Scientist: The target is the molecular chaperone GrpE from Gammaproteobacteria: MQPQTKQEIKVPKMYLTILNHLYEIERKVGDLDEFKKITRNIEKIKNAFLLEDGNEISYEDPMGQKFDETRLDLEAHIVGTNTENLEVIDVVKPIIRVKNQLLGRSYVVQRGIVSVESK

The starting nanobody, numbered sequentially along its chain, is: EVQLVESGGGLVRAGGSLRLSCAASLRTLYPPPDQAGWFRQDPGKEREFVAAIEYDDGETSYPDSVKGRFTISKDNARNAVYLQMNNLKPEDTAVYYCAVTDHDMQKLIISIYWGQGTQVTVSS

Colleague: All structures and changes in binding here are computed, not measured.

Scientist: Would Ile110Thr + Ile112Phe, in CDR3, be worth keeping?

Colleague: No, predicted binding declines sharply. Both isoleucines pair backbones with a target strand, Ile110 resting against target Val98 and Tyr107, Ile112 against target Gln7 and Leu102. The mutant has no reliable pose; added polarity or bulk may disrupt this largely hydrophobic fit.

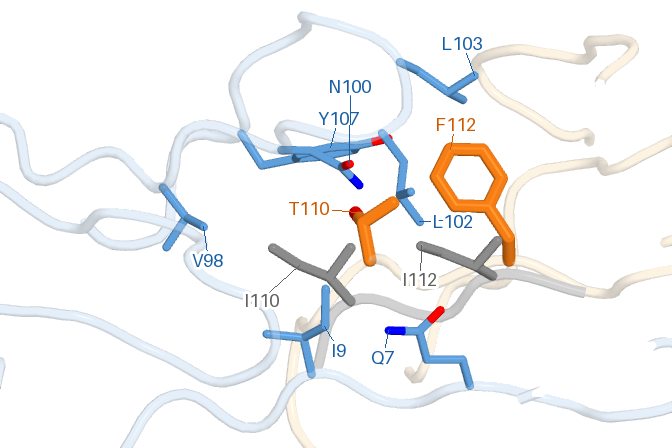
Ile110Thr + Ile112Phe overlaid on the earlier pose, with old side chains gray, new ones orange, and target residues including Gln7, Val98 and Tyr107 blue. Here and below, any dashes link polar atoms that lie close in one sampled model; a bond that most other predictions lack is treated as absent in the text.

Scientist: I only have budget for improvements. Does Leu108Ala qualify?

Colleague: It doesn't; predicted binding goes down. This CDR3 leucine touches target Val11 and the helix residues Lys13 and Leu16. Alanine probably reaches less of that patch, though its placement is uncertain.

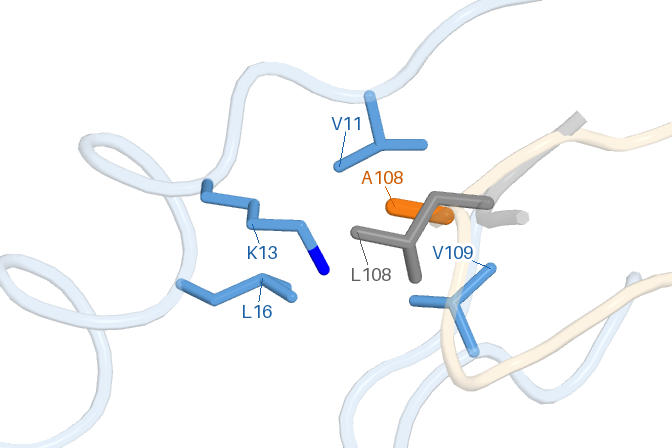
Leu108Ala beside target Val11, Lys13 and Leu16.

Scientist: Does Asp34Gly + Ser111Gly make a better or worse binder?

Colleague: A far worse one, as modelled, with no dependable pose. CDR1's Asp34 lies against target Tyr107, while CDR3's Ser111 only grazes the target strand. Either glycine could make the backbone too flexible.

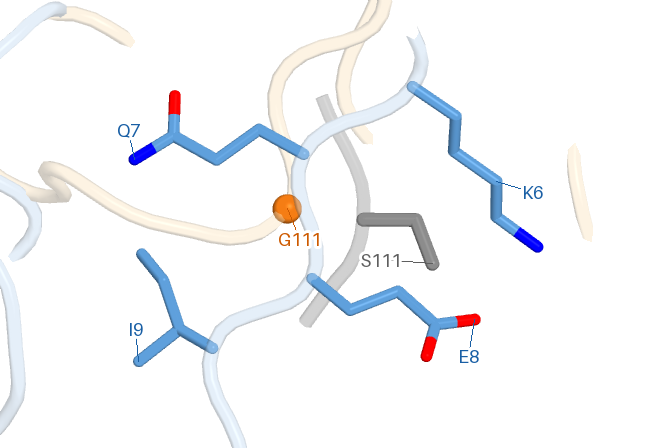
Ser111Gly overlaid on the earlier pose, near target Lys6 through Ile9.

Scientist: How does Ile109Leu stack up against the working design, still our starting sequence?

Colleague: Behind it in predicted binding. CDR3's Ile109 contacts target Glu8. The mutant cannot be placed confidently, so contacts don't explain why this small change hurts.

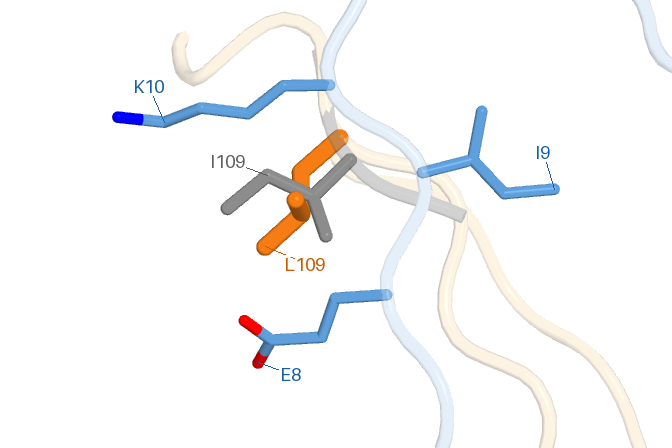
Ile109Leu beside target Glu8, Ile9 and Lys10.

Scientist: After Thr101Ile + Ser111Thr, does it bind more or less avidly?

Colleague: Apparently neither; predicted binding looks unchanged, so both are left out. In CDR3, Ile101 trades a hydrogen bond to target Tyr107 for packing and leaves target Leu103, while Thr111 meets target Lys6 and Glu8. Gains and losses may cancel.

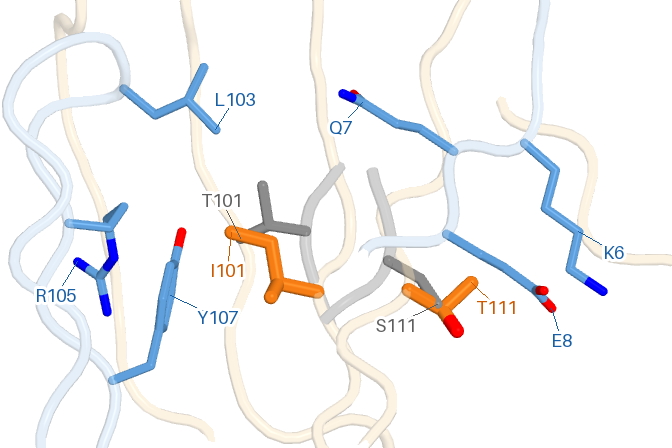
Thr101Ile + Ser111Thr near target Lys6, Glu8, Leu103 and Tyr107.

Scientist: Say what Glu54Asp + Tyr113Leu does to the interaction.

Colleague: It loosens the predicted interaction and leaves the pose uncertain. CDR2's Glu54 forms a salt bridge with target Arg105, and CDR3's Tyr113 leans on target Lys6. The shorter acid or the missing ring could be responsible.

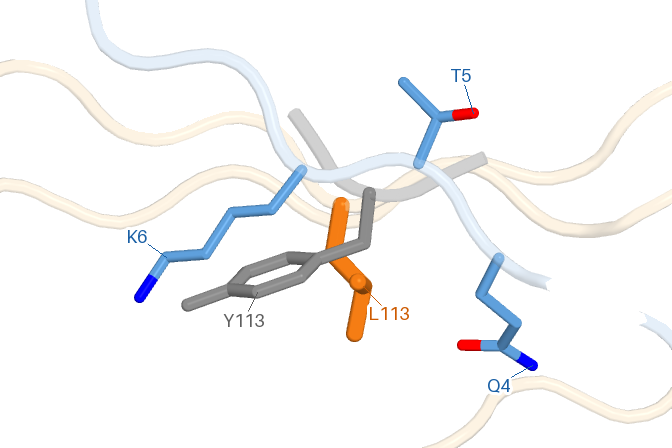
Tyr113Leu near target Gln4, Thr5 and Lys6.

Scientist: Would His103Asn + Leu108Ile be worth adopting?

Colleague: Yes, predicted binding improves, and both join the working design. In CDR3, His103 only brushes target Tyr107, whereas Asn103 hydrogen-bonds to the backbone of target Val108. Ile108 keeps leucine's contacts and adds target Val109. Either could help, and contacts also shift elsewhere.

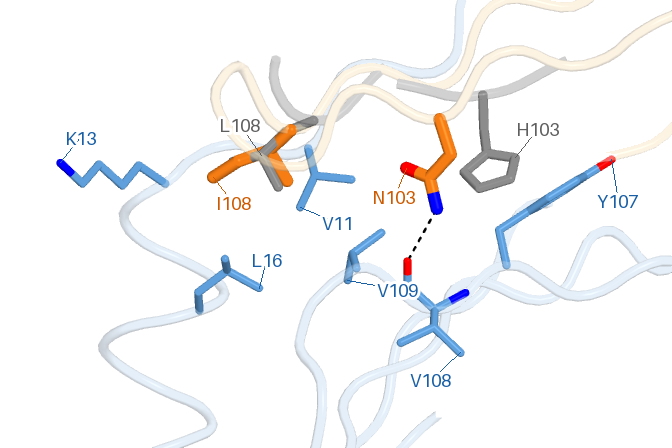
His103Asn + Leu108Ile near target Val11, Val108 and Val109.

Scientist: Does Asn103Leu + Ile109Lys + Ser111His earn a place in my budget?

Colleague: It doesn't; computed binding plunges, with no trustworthy pose. Leucine cannot make Asn103's side-chain hydrogen bond, Lys109 would bring positive charge near target Lys10 as well as Glu8, and His111 might crowd the strand. Their effects can't be separated.

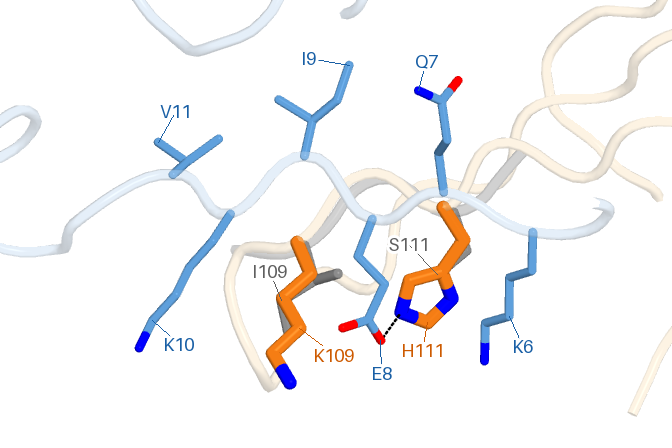
Ile109Lys + Ser111His along target Lys6 through Val11.

Scientist: Is the binder better or worse with Tyr30Ser + Gln106Asp?

Colleague: Better, by prediction, so both carry forward. Neither position, in CDR1 and CDR3 respectively, steadily touches the target before or after, so contacts don't explain the gain.

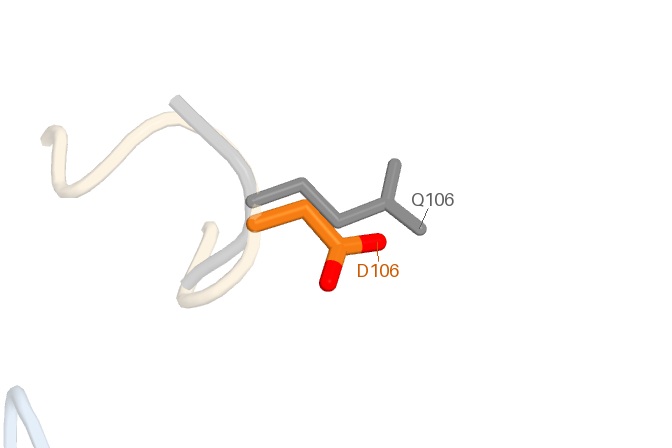
Gln106Asp, with no target residue close enough to draw.

Scientist: How does Asp56Lys + Ile108Trp compare with the working design?

Colleague: Far behind in modelled binding, without a settled pose. CDR2's Asp56 touches target Leu72, and Ile108 fits against target Val11, Lys13, Leu16 and Val109. Tryptophan may be too large there, though the charge reversal could contribute.

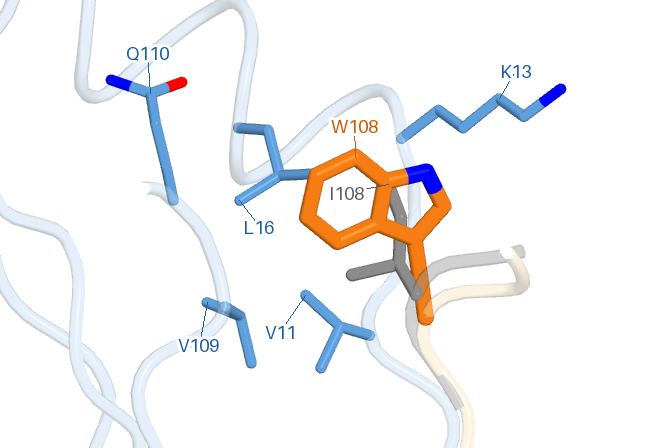
Ile108Trp beside target Val11, Lys13, Leu16 and Val109.

Scientist: Is binding more or less avid after Glu54Arg + Met105Leu?

Colleague: Less avid, the predictions suggest. Arg54 replaces the salt bridge to target Arg105 with a like charge, although binder Glu59 picks up that bridge. CDR3's Leu105 keeps methionine's contacts with target Val109 and Arg111 but loses Val108. Repulsion and lost packing may both matter.

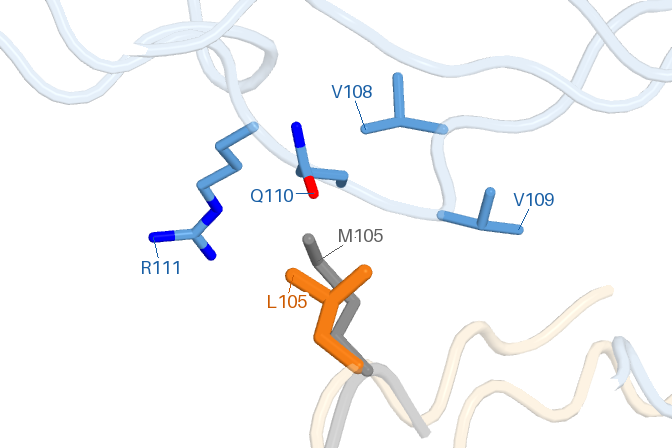
Met105Leu near target Val108, Val109 and Arg111.

Scientist: What does Asn103Trp + Asp106Ala + Tyr113Lys do to the interaction?

Colleague: It is predicted to loosen it greatly, and no clear pose emerges. Tryptophan removes the amide that bonds to target Val108, and Lys113 might repel target Lys6. Asp106 has no steady contact to lose, but may still matter.

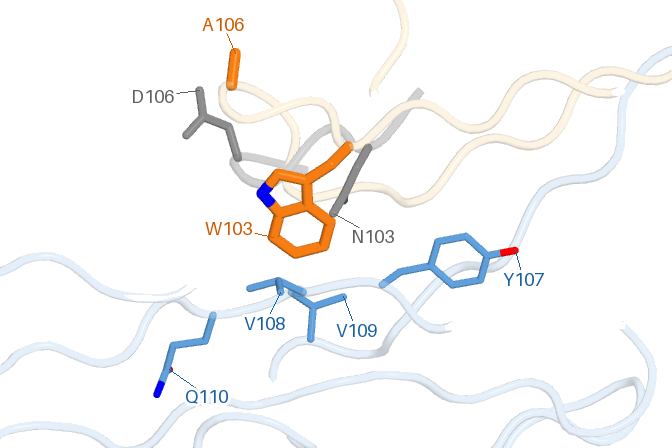
Asn103Trp + Asp106Ala overlaid on the earlier pose, near target Tyr107 through Gln110.

Scientist: Would Ile108Ala + Ile109Leu be worth keeping?

Colleague: No, expected binding declines. Ala108 holds target Val11 but gives up Lys13, Leu16 and Val109, while Leu109 retains target Glu8 and Lys10. The smaller side chain at 108 is a plausible cause.

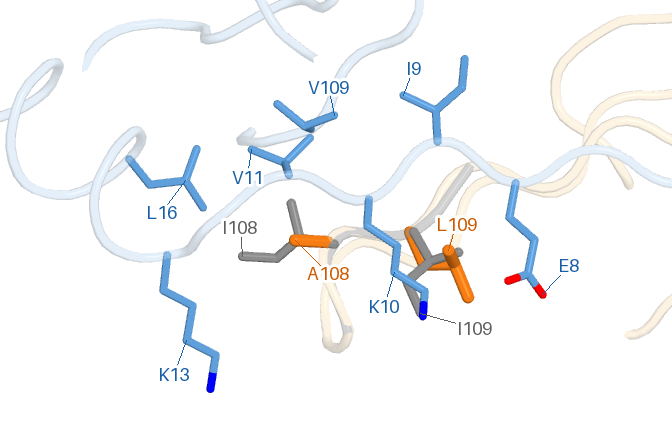
Ile108Ala + Ile109Leu near target Glu8, Lys10, Val11 and Leu16.

Scientist: Does Ile109Leu alone qualify for my budget on the current working design?

Colleague: It qualifies; predicted binding goes up, and it is kept. Leu109 touches the same target Glu8 and Lys10, so contacts don't explain the gain. This implicates Ala108 in the previous mutant. Since Ile109Leu hurts the starting sequence, its effect seems to depend on the surrounding residues.

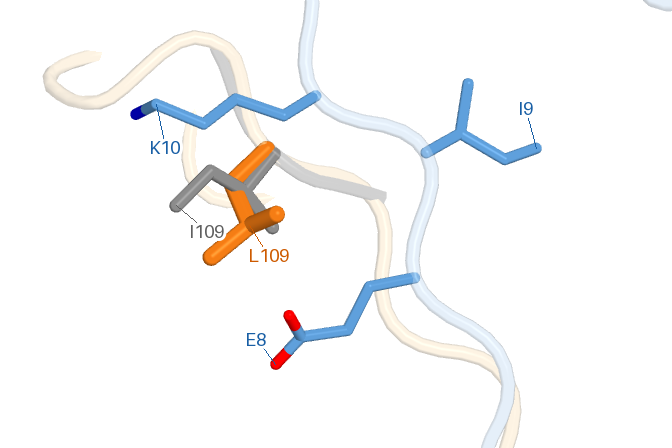
Ile109Leu against target Glu8, Ile9 and Lys10.

Scientist: Does Ser61Ala + Ser111Thr give a better or worse binder?

Colleague: Neither; predicted binding stays comparable, and the working design stands. Ala61 in CDR2 loses serine's hydrogen bond to target Arg105, while Thr111 gains packing against target Lys6, perhaps compensating.

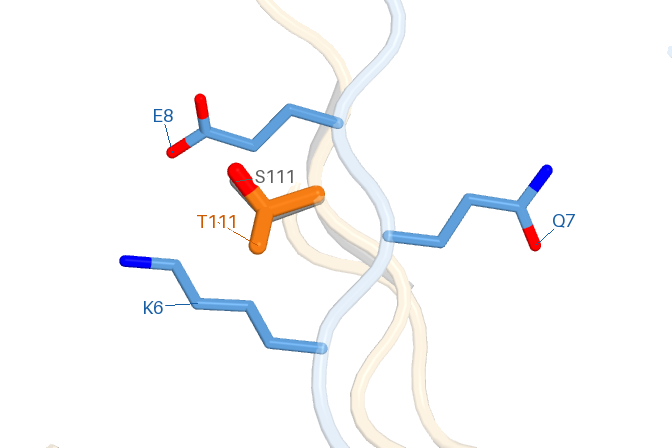
Ser111Thr beside target Lys6, Gln7 and Glu8.

Scientist: How does Pro32Ser + Asp56Arg + Ile108Ala stack up?

Colleague: Ahead in predicted binding, so all three are adopted. CDR1's position 32 has no steady contact either way, Arg56 keeps target Leu72 but nears the like-charged target Arg111, and Ala108 loses target Lys13 and Leu16. Binder Asp106 gains a backbone hydrogen bond to that Lys13, which might compensate. The contacts explain this poorly, and no single mutation earns the credit.

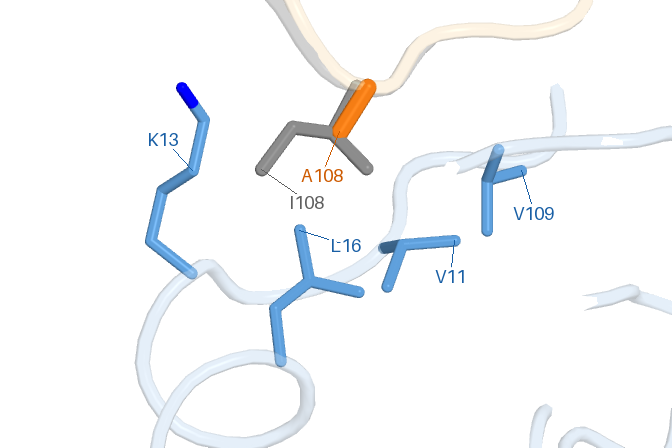
Ile108Ala near target Val11, Lys13 and Leu16.

Scientist: After Arg56Asn + Ser61Ala + Ile112Ser, does it bind more or less avidly?

Colleague: Much less avidly, as modelled, with no reliable pose. Arg56 touches target Leu72, Ser61 bonds to target Arg105, and Ile112 pairs with and packs against target Gln7. Serine at 112 may support that strand poorly, but it isn't tested alone.

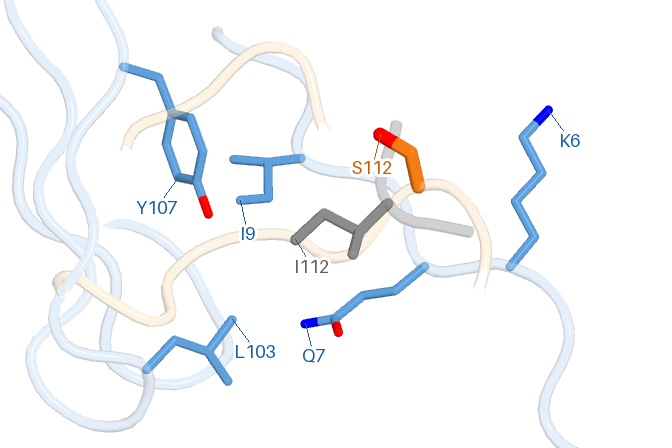
Ile112Ser overlaid on the earlier pose, near target Gln7, Ile9 and Leu103.

Scientist: Say what Ser111Gly alone does to the interaction.

Colleague: It loosens the predicted interaction severely, leaving no convincing pose. Ser111 only skims target Lys6, Gln7 and Glu8, but sits between the strand-pairing Ile110 and Ile112. Glycine's flexibility probably destabilizes that strand, whereas threonine, which suits strands, appears tolerated.

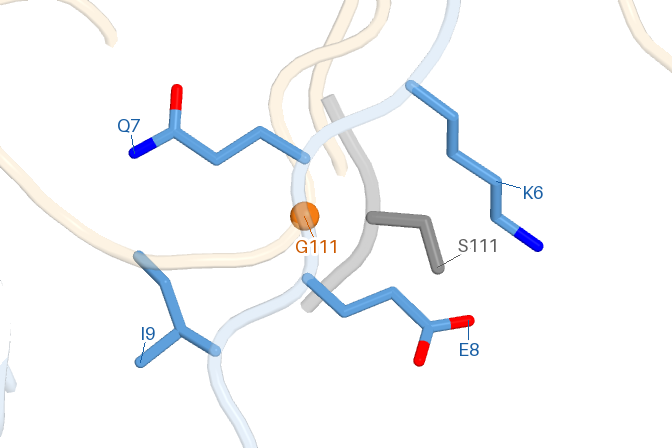
Ser111Gly overlaid on the earlier pose, beside target Lys6 through Ile9.

Scientist: Which design comes out best overall?

Colleague: The one carrying Tyr30Ser + Pro32Ser + Asp56Arg + His103Asn + Gln106Asp + Leu108Ala + Ile109Leu. It has a confidently modelled interface and far better predicted binding than the start: EVQLVESGGGLVRAGGSLRLSCAASLRTLSPSPDQAGWFRQDPGKEREFVAAIEYRDGETSYPDSVKGRFTISKDNARNAVYLQMNNLKPEDTAVYYCAVTDNDMDKALISIYWGQGTQVTVSS

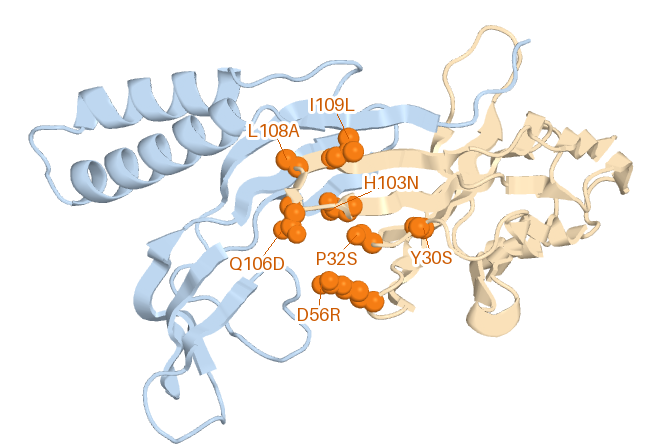
The final complex, with the target pale blue, the binder pale orange and side chains that differ from the start as orange spheres.

Scientist: What does this target want from a binder?

Colleague: The predictions favor an extended strand in which binder positions 108, 110, 112 and 114 pair backbones with target Val11, Ile9, Gln7 and Thr5. They favor retaining isoleucine at 110 and 112, serine or threonine at 111, and tyrosine at 113. Positions 108 and 109 suit aliphatic side chains, with the best choice depending on context.

Alongside that strand, the favored design offers target Arg105 an acid at 54 and hydrogen bonds from Gln35 and Ser61, while binder Asn103 and Met105 engage target Val108.

The clearest thing to avoid is glycine at 111. Tryptophan at 108, polar replacements at 110 or 112, phenylalanine at 112, bulky hydrophobes at 103 and positive charges at 54, 109 or 113 also look unfavorable, though each appears only alongside other mutations.